User: The target is the cell division protein BolA from Gammaproteobacteria.

Target sequence: METNQVETLLKDALSLDEIIVKANGSHYEVIAVGTCFDGLRRLKREQLIYGPLMDTIKDGTIHAVSIRAFTPDEWQKERKFILPQ

Starting nanobody, numbered sequentially along the chain: QVQLQESGGGLVQAGGSLRLTCALSERTSGLINLGWFRQPPGKEREFVASLNPLLDITHYTDSVKGRFTISRDNAENTLYLQMNSLKTEDTAVYYCAAGHSYVRDDAELYDYWGQGTQVTVSS

Predicted structure:
Amino acid sequence: METNQVETLLKDALSLDEIIVKANGSHYEVIAVGTCFDGLRRLKREQLIYGPLMDTIKDGTIHAVSIRAFTPDEWQKERKFILPQ
Amino acid sequence: QVQLQESGGGLVQAGGSLRLTCALSERTSGLINLGWFRQPPGKEREFVASLNPLLDITHYTDSVKGRFTISRDNAENTLYLQMNSLKTEDTAVYYCAAGHSYVRDDAELYDYWGQGTQVTVSS
């Protein structure tokens, strides 16, 4: 599954300011930034991201998903530690 | 810190049953992926089964489908592996594992591991 297809699924389902998807085979890393995460604990944020991906997880297209979900304020603080410089 | 402790291993005749238990520490409420792996004698560790309680998804390696069942007791923070119709090739050290992300079967992506419990199936 192409990374832009994953990005489209998440953008269509969530109001995101930014999304970064990387893939290595069937293993995906998702960084999502949006106000939709404000006030939510990590587990609830992950539930929002897993929801749109559920069919592709269940059919075996996605074997692993690493999720990092930030509010815009959190992302401003963490961006430099996560992205390539 | 997450700590995992397996128990319930032992010697059993082929065709028999055994239930493995993995006790998880009180701080495992945020864990979203649980699994069982095994290491047969002289072989690499291999995937057996996984459970994602958040997504309500289970996976089994083909050789154990229909014979093994992974389950969880939320109240006791405990993971189980029910092993029925055991075969000699099921002989291995069994490990429970846990992680913070969805992982189907890749051992390198599980964050926490138990010490292992020996299962020996005699013919």
């Amino acid at each position: 599954m192409e990374t832009n297809q994953v990005e489209t699924l998440l953008k269509d389902a969530l109001s995101l300011d930014e999304i970064i998807v990387k893939a290595n085979g069937s293993h995906y890393e998702v960084i999502a930034v949006g106000t939709c995460f404000d006030g939510l604990r990590r587990l609830k944020r992950e539930q929002l991201i897993y929801g749109p991906l559920m069919d592709t997880i269940k059919d075996g297209t996605i074997h692993a998903v690493s999720i990092r979900a930030f509010t815009p304020d959190e992302w401003q603080k963490e961006r430099k530690f996560i992205l390539p410089q | 810190q997450v700590q995992l402790q397996e128990s319930g291993g032992g010697l059993v005749q082929a065709g028999g049953s055994l239930r493995l238990t993995c006790a998880l520490s009180e701080r495992t409420s945020g864990l979203i992926n649980l699994g069982w792996f095994r290491q047969p004698p002289g072989k690499e560790r291999e995937f057996v089964a996984s459970l994602n309680p958040l997504l309500d998804i289970t996976h089994y390696t083909d050789s154990v489908k229909g014979r093994f069942t992974i389950s969880r007791d939320n109240a006791e923070n405990t993971l189980y592996l029910q092993m029925n119709s055991l075969k000699t090739e099921d002989t291995a050290v069994y490990y429970c594992a846990a992680g913070h992300s969805y992982v189907r079967d890749d051992a390198e992506l599980y964050d926490y591991w138990g010490q292992g419990t020996q299962v020996t199936v005699s013919s």

All structures here are computed, and each effect comes from comparing predicted interfaces rather than from measurement.

The first step is I32V/R104P. The binder's I32 in CDR1 rests on target Y50, while R104 in CDR3 packs against target H63 and hydrogen-bonds to it, including backbone to backbone. What happens?

Model: The pair is predicted to be strongly deleterious, leaving no reliable binding pose. Proline lacks an amide hydrogen and may disrupt the backbone pairing with H63, though the smaller valine could also contribute. The starting design remains the baseline.

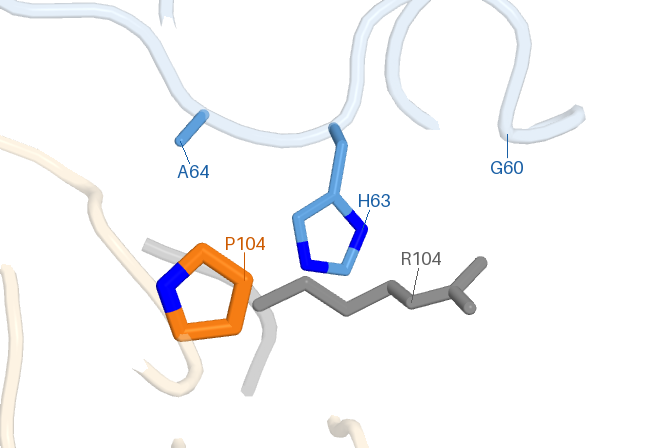
R104P is shown near target G60, H63 and A64, with the old side chain gray, the new one orange and target residues blue. Here and below, any dashes link polar atoms that lie close in one sampled model; the text goes by what most predictions agree on, which may be fewer bonds.

User: What about S101I/V103L in CDR3? S101 only brushes target Y50, V65, S66 and I67, and V103 grazes target H63 and A64.

Model: These edits are predicted to be deleterious and are dropped. The model cannot place the binder with confidence. Both positions flank the binder's Y102, whose backbone pairs with target V65, so larger side chains may crowd that pairing.

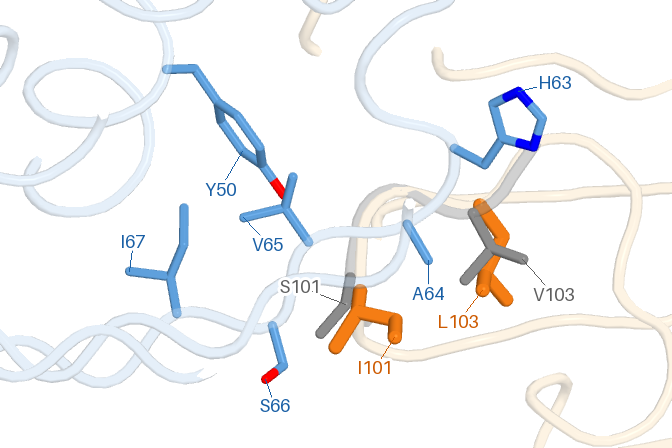
S101I/V103L is shown with target Y50 and H63 through I67.

User: Next is L54N/Y102L. L54 in CDR2 lies against target L43, Q47 and Y50. Y102 packs on target Y50, I57, H63 and A64, and its backbone hydrogen-bonds to Y50 and V65.

Model: A strongly deleterious effect is predicted, with no dependable pose, so the baseline stays. Asparagine puts a polar group on a helical packing surface, and leucine removes a well-surrounded ring. Either could be responsible.

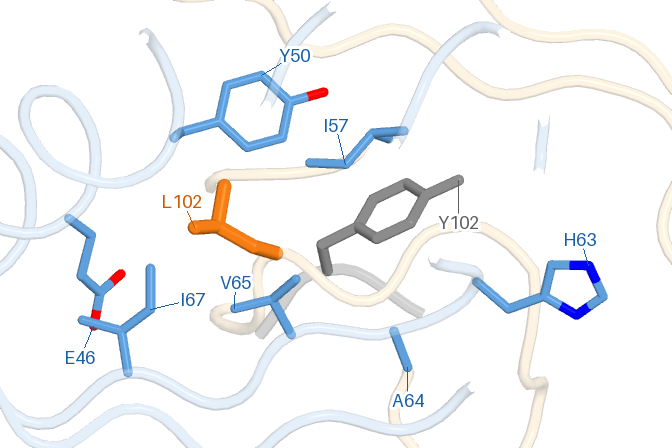
Y102L is shown among target Y50, I57, H63, A64 and V65.

User: And H100R alone? This CDR3 histidine packs against R42, in a target helix.

Model: It is predicted to be beneficial, and H100R enters the baseline. The new arginine sits close to R42, where like charges would ordinarily repel, so the contacts do not explain the gain.

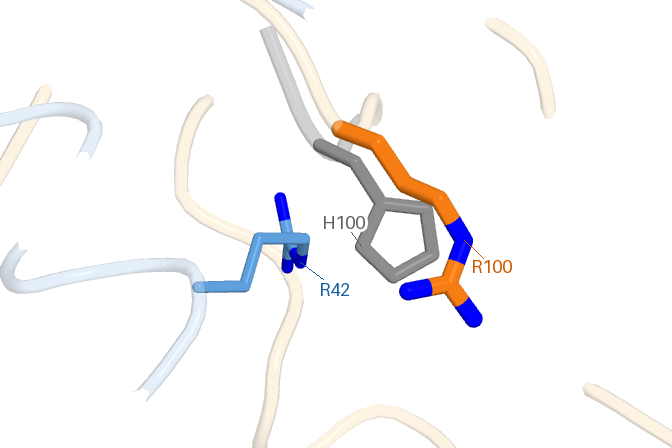
H100R is shown beside target R42.

User: What does R100T/Y102R do? R100 is near target R42, and Y102 still sits among target Y50, I57, H63 and A64.

Model: This step is predicted to be strongly deleterious and is discarded. No convincing pose emerges. Putting a charge into the largely nonpolar surroundings of the ring is a plausible cause, but the threonine's share is unknown.

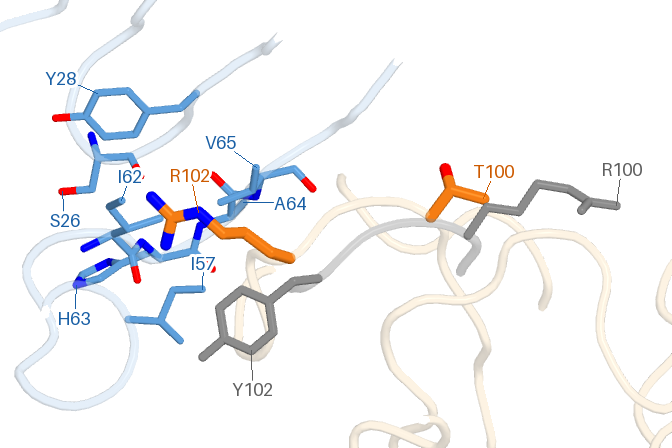
R100T/Y102R is laid onto the earlier design's pose, near target I57, I62, H63, A64 and V65.

User: Take R104Q by itself. In this baseline, R104 packs on target H63 and pairs with its backbone.

Model: The edit is predicted to be strongly deleterious, so arginine stays. Glutamine keeps both interactions, and the binder's V103 even gains packing on target A64. These contacts cannot account for the drop. Arginine's charge or reach may matter.

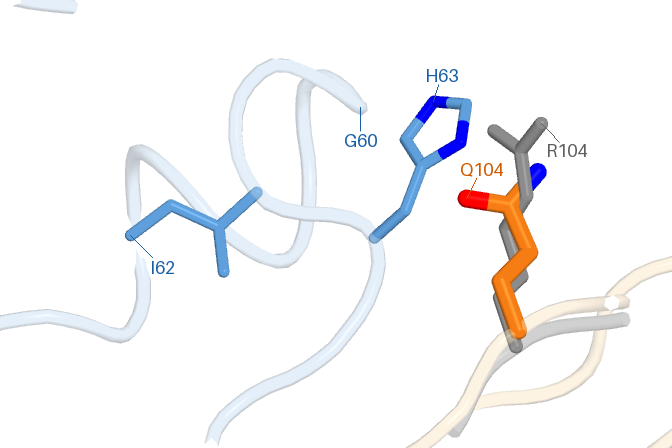
R104Q is shown with target G60, I62 and H63.

User: How about T28A/L54F? T28 in CDR1 has no lasting target contact, and L54 now touches target Q47 and Y50.

Model: Together they are predicted to be beneficial, and both are carried forward. A28 remains off the interface, while F54 reaches target L43 as well as Q47 and Y50. Binder I57 gains packing on target I57, and R100 on target R42, though I32 loses target Y50. Broader coverage of the helices may help, but neither edit is isolated.

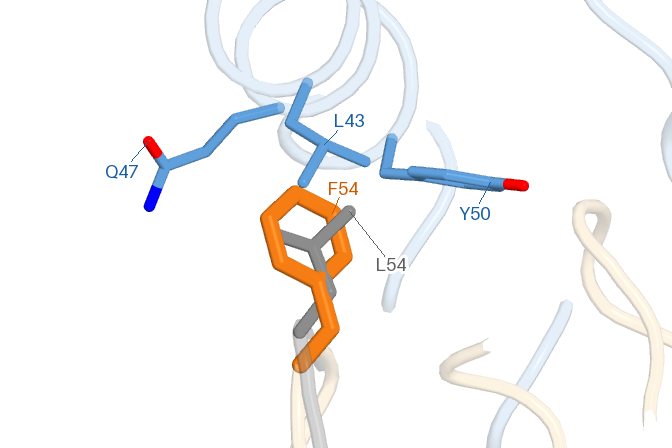
L54F is shown against target L43, Q47 and Y50.

User: Then comes F54L/R104P. F54 covers target L43, Q47 and Y50, and R104 packs and hydrogen-bonds with target H63.

Model: The combination is predicted to be strongly deleterious, with no trustworthy pose, and neither edit is kept. Leucine at 54 was compatible with earlier poses, so suspicion falls on proline, which again may disturb the backbone pairing.

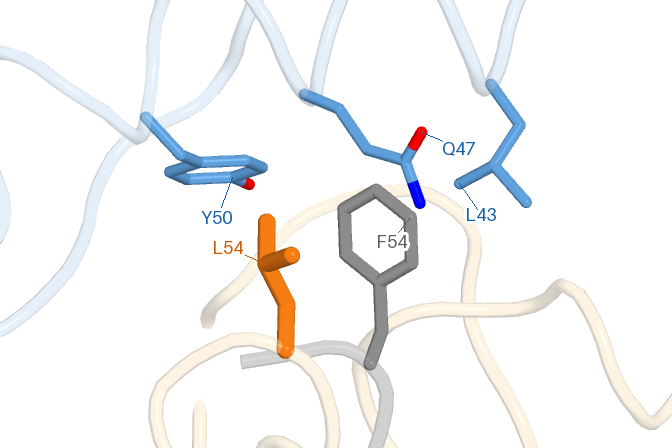
F54L is shown against target L43, Q47 and Y50.

User: What follows from S101G/Y102F? S101 lightly touches target Y50, V65 and S66. Y102 packs on target Y50, I57, H63 and A64.

Model: This is predicted to be deleterious, and the baseline is unchanged. F102 preserves the tyrosine's packing and backbone hydrogen bonds, while G101 no longer brushes S66. Glycine may loosen the loop, although the missing tyrosine hydroxyl cannot be ruled out.

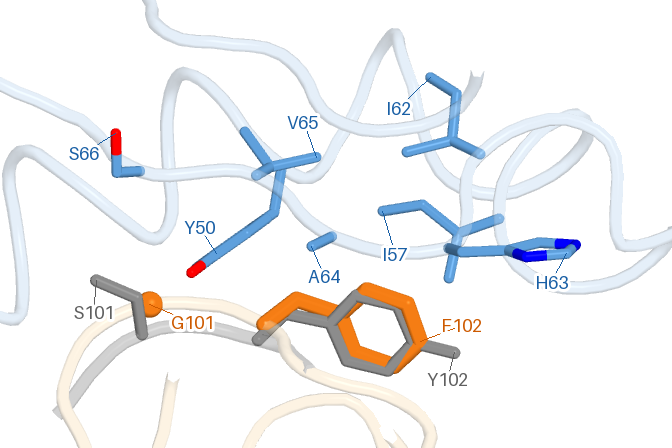
S101G/Y102F is shown with target Y50, I57 and I62 through S66.

User: Now N52F/P53W in CDR2. Neither original residue makes a steady contact with the target.

Model: The pair is predicted to be beneficial and joins the baseline. F52 packs on target Y50 and I57, whereas W53 makes no stable target contact. The binder's I32 regains Y50, F54 reaches target E46, and H59 hydrogen-bonds to the backbone of target I57, while R100 stops packing on target R42. The new ring at 52 plausibly covers a hydrophobic patch, but the edit at 53 may help by reshaping the loop.

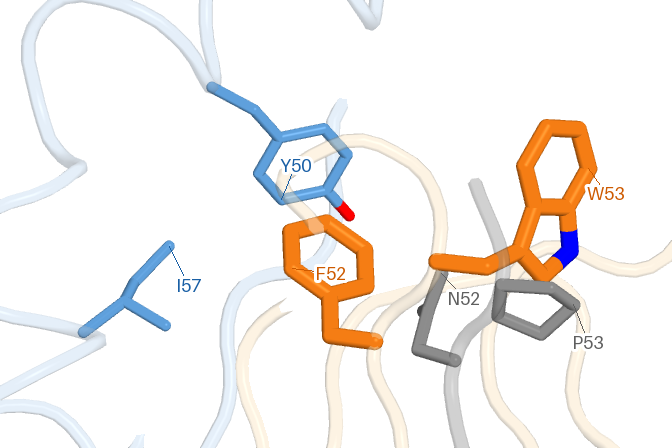
N52F/P53W is shown near target Y50 and I57.

User: What about R104Y, replacing the arginine that packs and hydrogen-bonds with target H63?

Model: Tyrosine here is predicted to be strongly deleterious and is not adopted. The binder has no well-defined pose. With glutamine also faring poorly, this site seems to need more than polarity or bulk, perhaps a long, flexible, positive side chain.

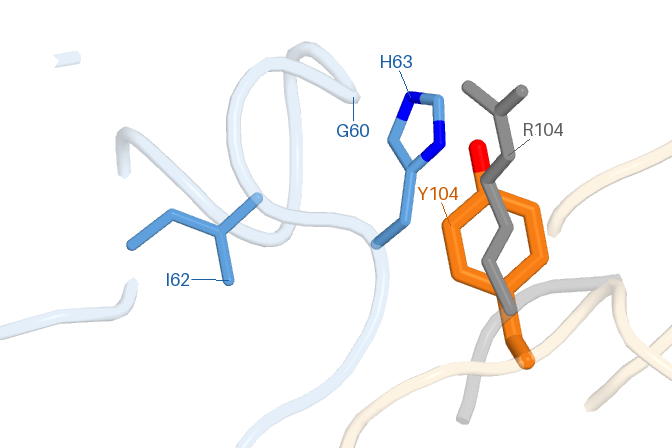
R104Y is laid onto the earlier design's pose beside target G60, I62 and H63.

User: Consider R100S/Y102F. R100 lies near target R42. Besides its earlier contacts, Y102 now packs on target I62 and hydrogen-bonds to that residue's backbone.

Model: The effect is predicted to be neutral, so the baseline is retained. S100 just grazes target E46. F102 loses the hydrogen bond to I62 but keeps the packing and its own backbone bonds. Unless the edits offset each other, the ring matters more than its hydroxyl, and arginine at 100 is dispensable here.

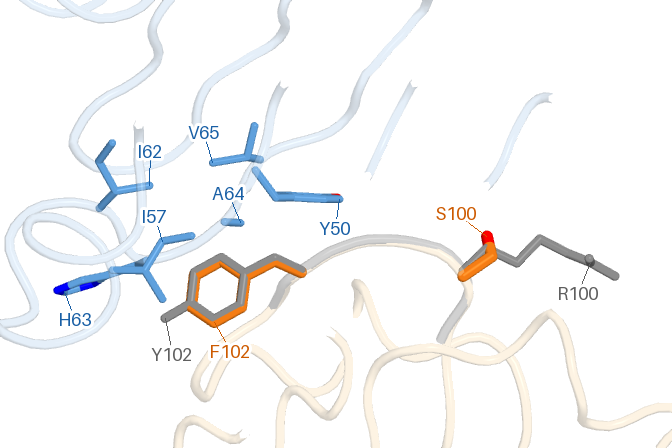
R100S/Y102F is shown with target Y50, I57 and I62 through V65.

User: And L55P/V103A? L55 in CDR2 rests on target Y50 and M54, while V103 skims target H63 and A64.

Model: These are predicted to be strongly deleterious and are set aside, with no reliable pose to inspect. Proline may distort CDR2 and shrink its hydrophobic contact, while alanine is less suited than valine to an extended backbone. Their effects cannot be separated.

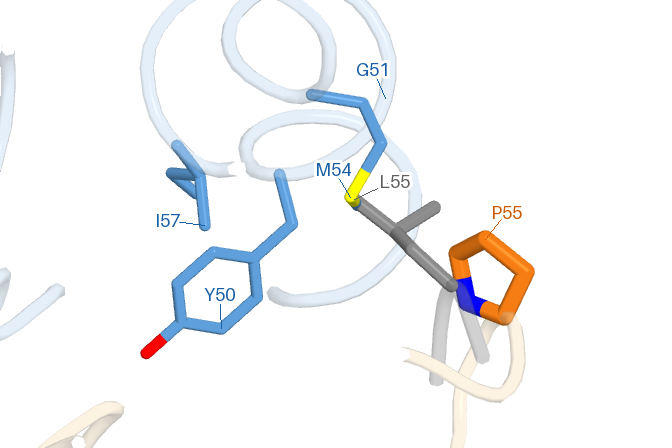
L55P is shown near target Y50, G51, M54 and I57.

User: Next is S29R/F52L. S29 in CDR1 has no persistent target contact, and F52 lies on target Y50 and I57.

Model: The step is predicted to be deleterious, so both original residues stay. R29 makes no steady contact either, and L52 keeps target I57 but loses Y50. Binder I57 picks up target M54, but F54 loses target L43 and E46, and Y102 loses its hydrogen bond to target I62. This suggests that the ring at 52 helps seat the binder, though S29R may contribute to the decline.

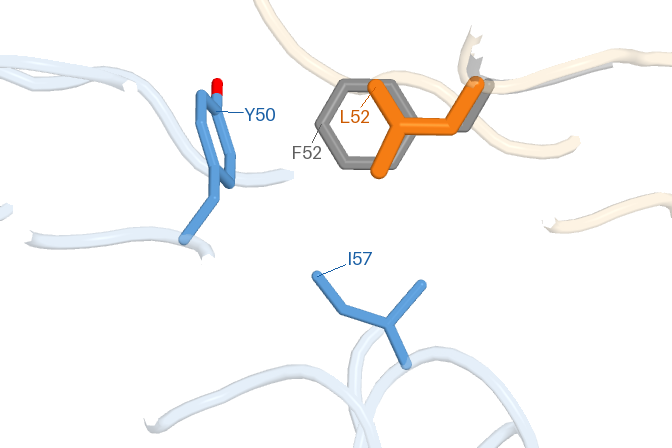
F52L is shown beside target Y50 and I57.

User: What of S101V/V103W? S101 grazes target Y50, V65 and S66, and V103 only just meets target H63 and A64.

Model: They are predicted to be strongly deleterious and are not carried forward. No credible pose results. As with S101I/V103L, added bulk around the binder's Y102 may keep CDR3 from lying along the target strand.

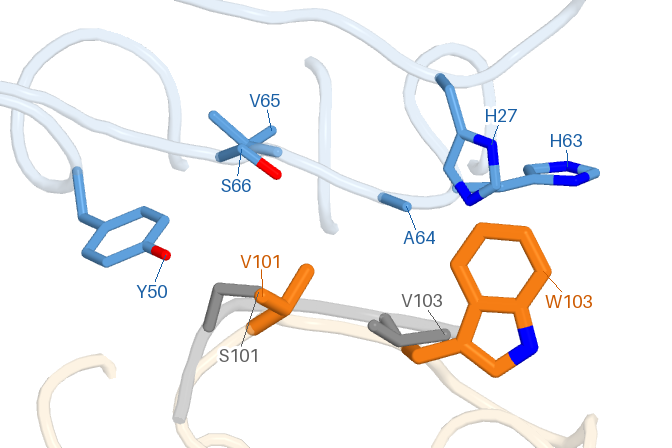
S101V/V103W is shown with target H27, Y50 and H63 through S66.

User: How does R100Y/Y102H fare? R100 is close to target R42, and Y102 nestles among target Y50, I57, I62, H63 and A64.

Model: This pair is also predicted to be strongly deleterious, without a settled pose, and the baseline holds. Histidine is aromatic but smaller and more polar than tyrosine or phenylalanine, so it may fill the site poorly. The tyrosine at 100 could share the blame.

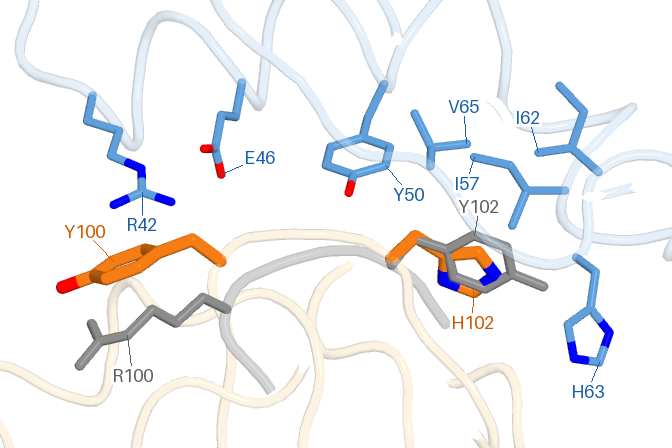
R100Y/Y102H is shown with target R42, E46, Y50, I57, H63 and V65.

User: Take L55A alone, changing the leucine that packs on target Y50 and M54.

Model: It is predicted to be deleterious, and leucine is kept. A55 still touches M54 but no longer reaches Y50. The binder's F52 gains contact with M54, while Y102 loses both its packing and its hydrogen bond with target I62. Leucine's larger nonpolar surface probably helps hold the binder against this helical face.

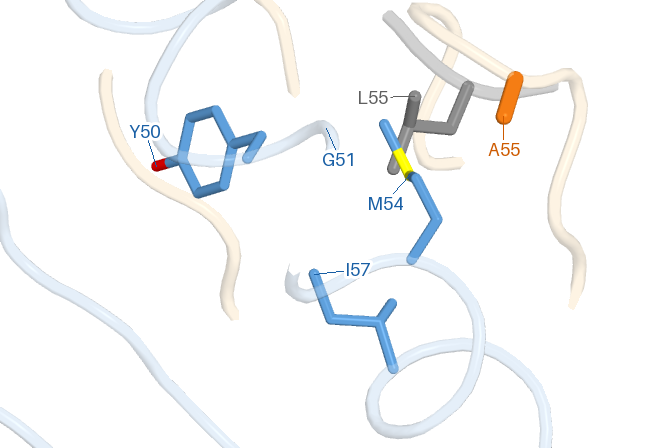
L55A is shown near target Y50, G51, M54 and I57.

User: What about G30S/V103Y? G30 in CDR1 brushes target L43, and V103 sits at the edge of target H63 and A64.

Model: A strongly deleterious result is predicted, and both edits are dropped. The pose is again uncertain. A large ring at 103 may crowd the strand pairing, or serine may restrict a backbone shape that glycine allows.

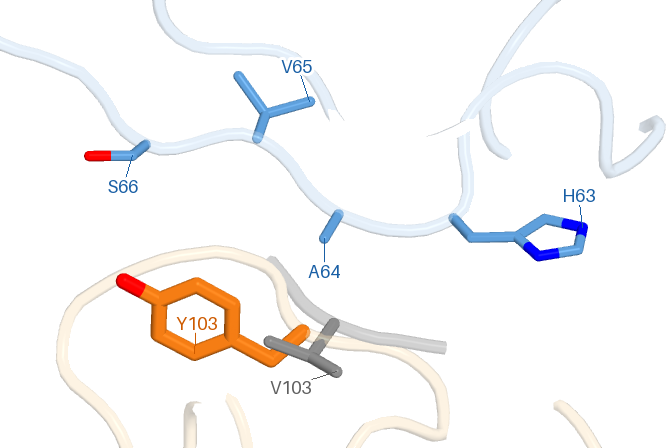
V103Y is shown with target H63, A64, V65 and S66.

User: And F54L/I57V in CDR2? F54 covers target L43, E46, Q47 and Y50, and binder I57 packs on target I57 and K58.

Model: These edits are predicted to be beneficial and become part of the baseline. L54 touches only Q47 and Y50, V57 keeps both target I57 and K58, and the binder's S101 gains packing on target S66. Smaller side chains may let the loops settle more closely, although neither edit is isolated. Phenylalanine at 54 is evidently not required in this background.

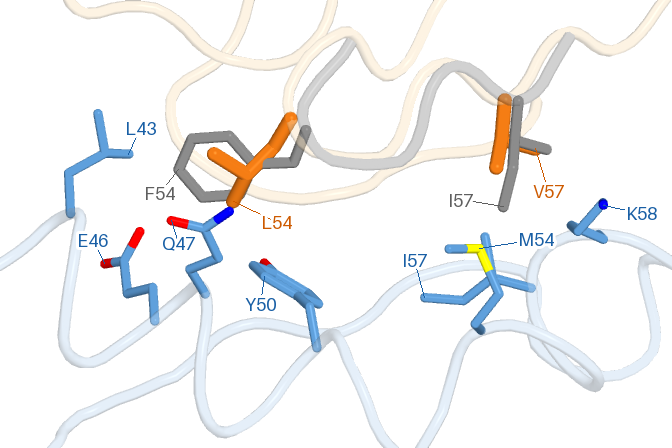
F54L/I57V is shown with target L43, E46, Q47, Y50, M54, I57 and K58.

User: Which design is best overall, and what does this target want from a binder?

Model: The best carries T28A/N52F/P53W/I57V/H100R, with position 54 back at leucine. Its modelled interface is confident, and it is predicted to be far better than the start.

Final sequence: QVQLQESGGGLVQAGGSLRLTCALSERASGLINLGWFRQPPGKEREFVASLFWLLDVTHYTDSVKGRFTISRDNAENTLYLQMNSLKTEDTAVYYCAAGRSYVRDDAELYDYWGQGTQVTVSS

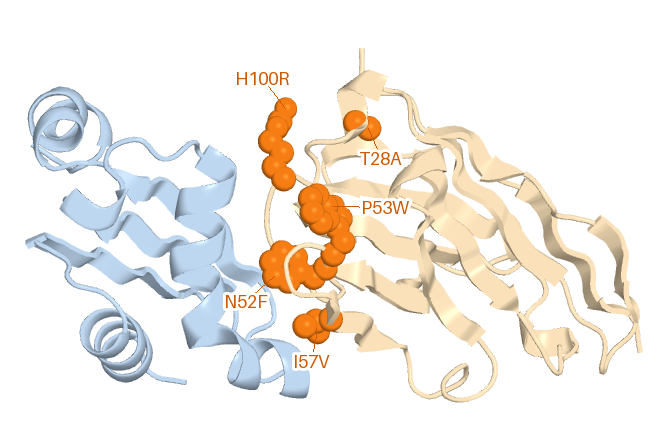
The final complex is shown with the target pale blue, the binder pale orange and side chains that differ from the start as orange spheres.

The predictions favor hydrophobic coverage of the target's helical face around Y50, M54 and I57. The binder supplies it with I32, an aromatic ring at 52, leucine or phenylalanine at 54, leucine at 55 and a compact aliphatic residue at 57. Its H59 adds a hydrogen bond to the backbone of target I57.

They also favor a CDR3 that pairs backbone to backbone with target H63 and V65. Binder position 102 suits tyrosine, or possibly phenylalanine, packed among target Y50, I57, I62, H63 and A64. Position 104 favors arginine, which in the final model hydrogen-bonds to target H63 and the backbone of G60. Serine at 101 and valine at 103 are best retained, while 100 appears more tolerant.

The edits to avoid are replacing R104 and trimming L55, the clearest predicted liabilities. Paired edits also argue against proline at 55, a smaller residue at 52, leucine, histidine or arginine at 102, and extra bulk at 101 or 103.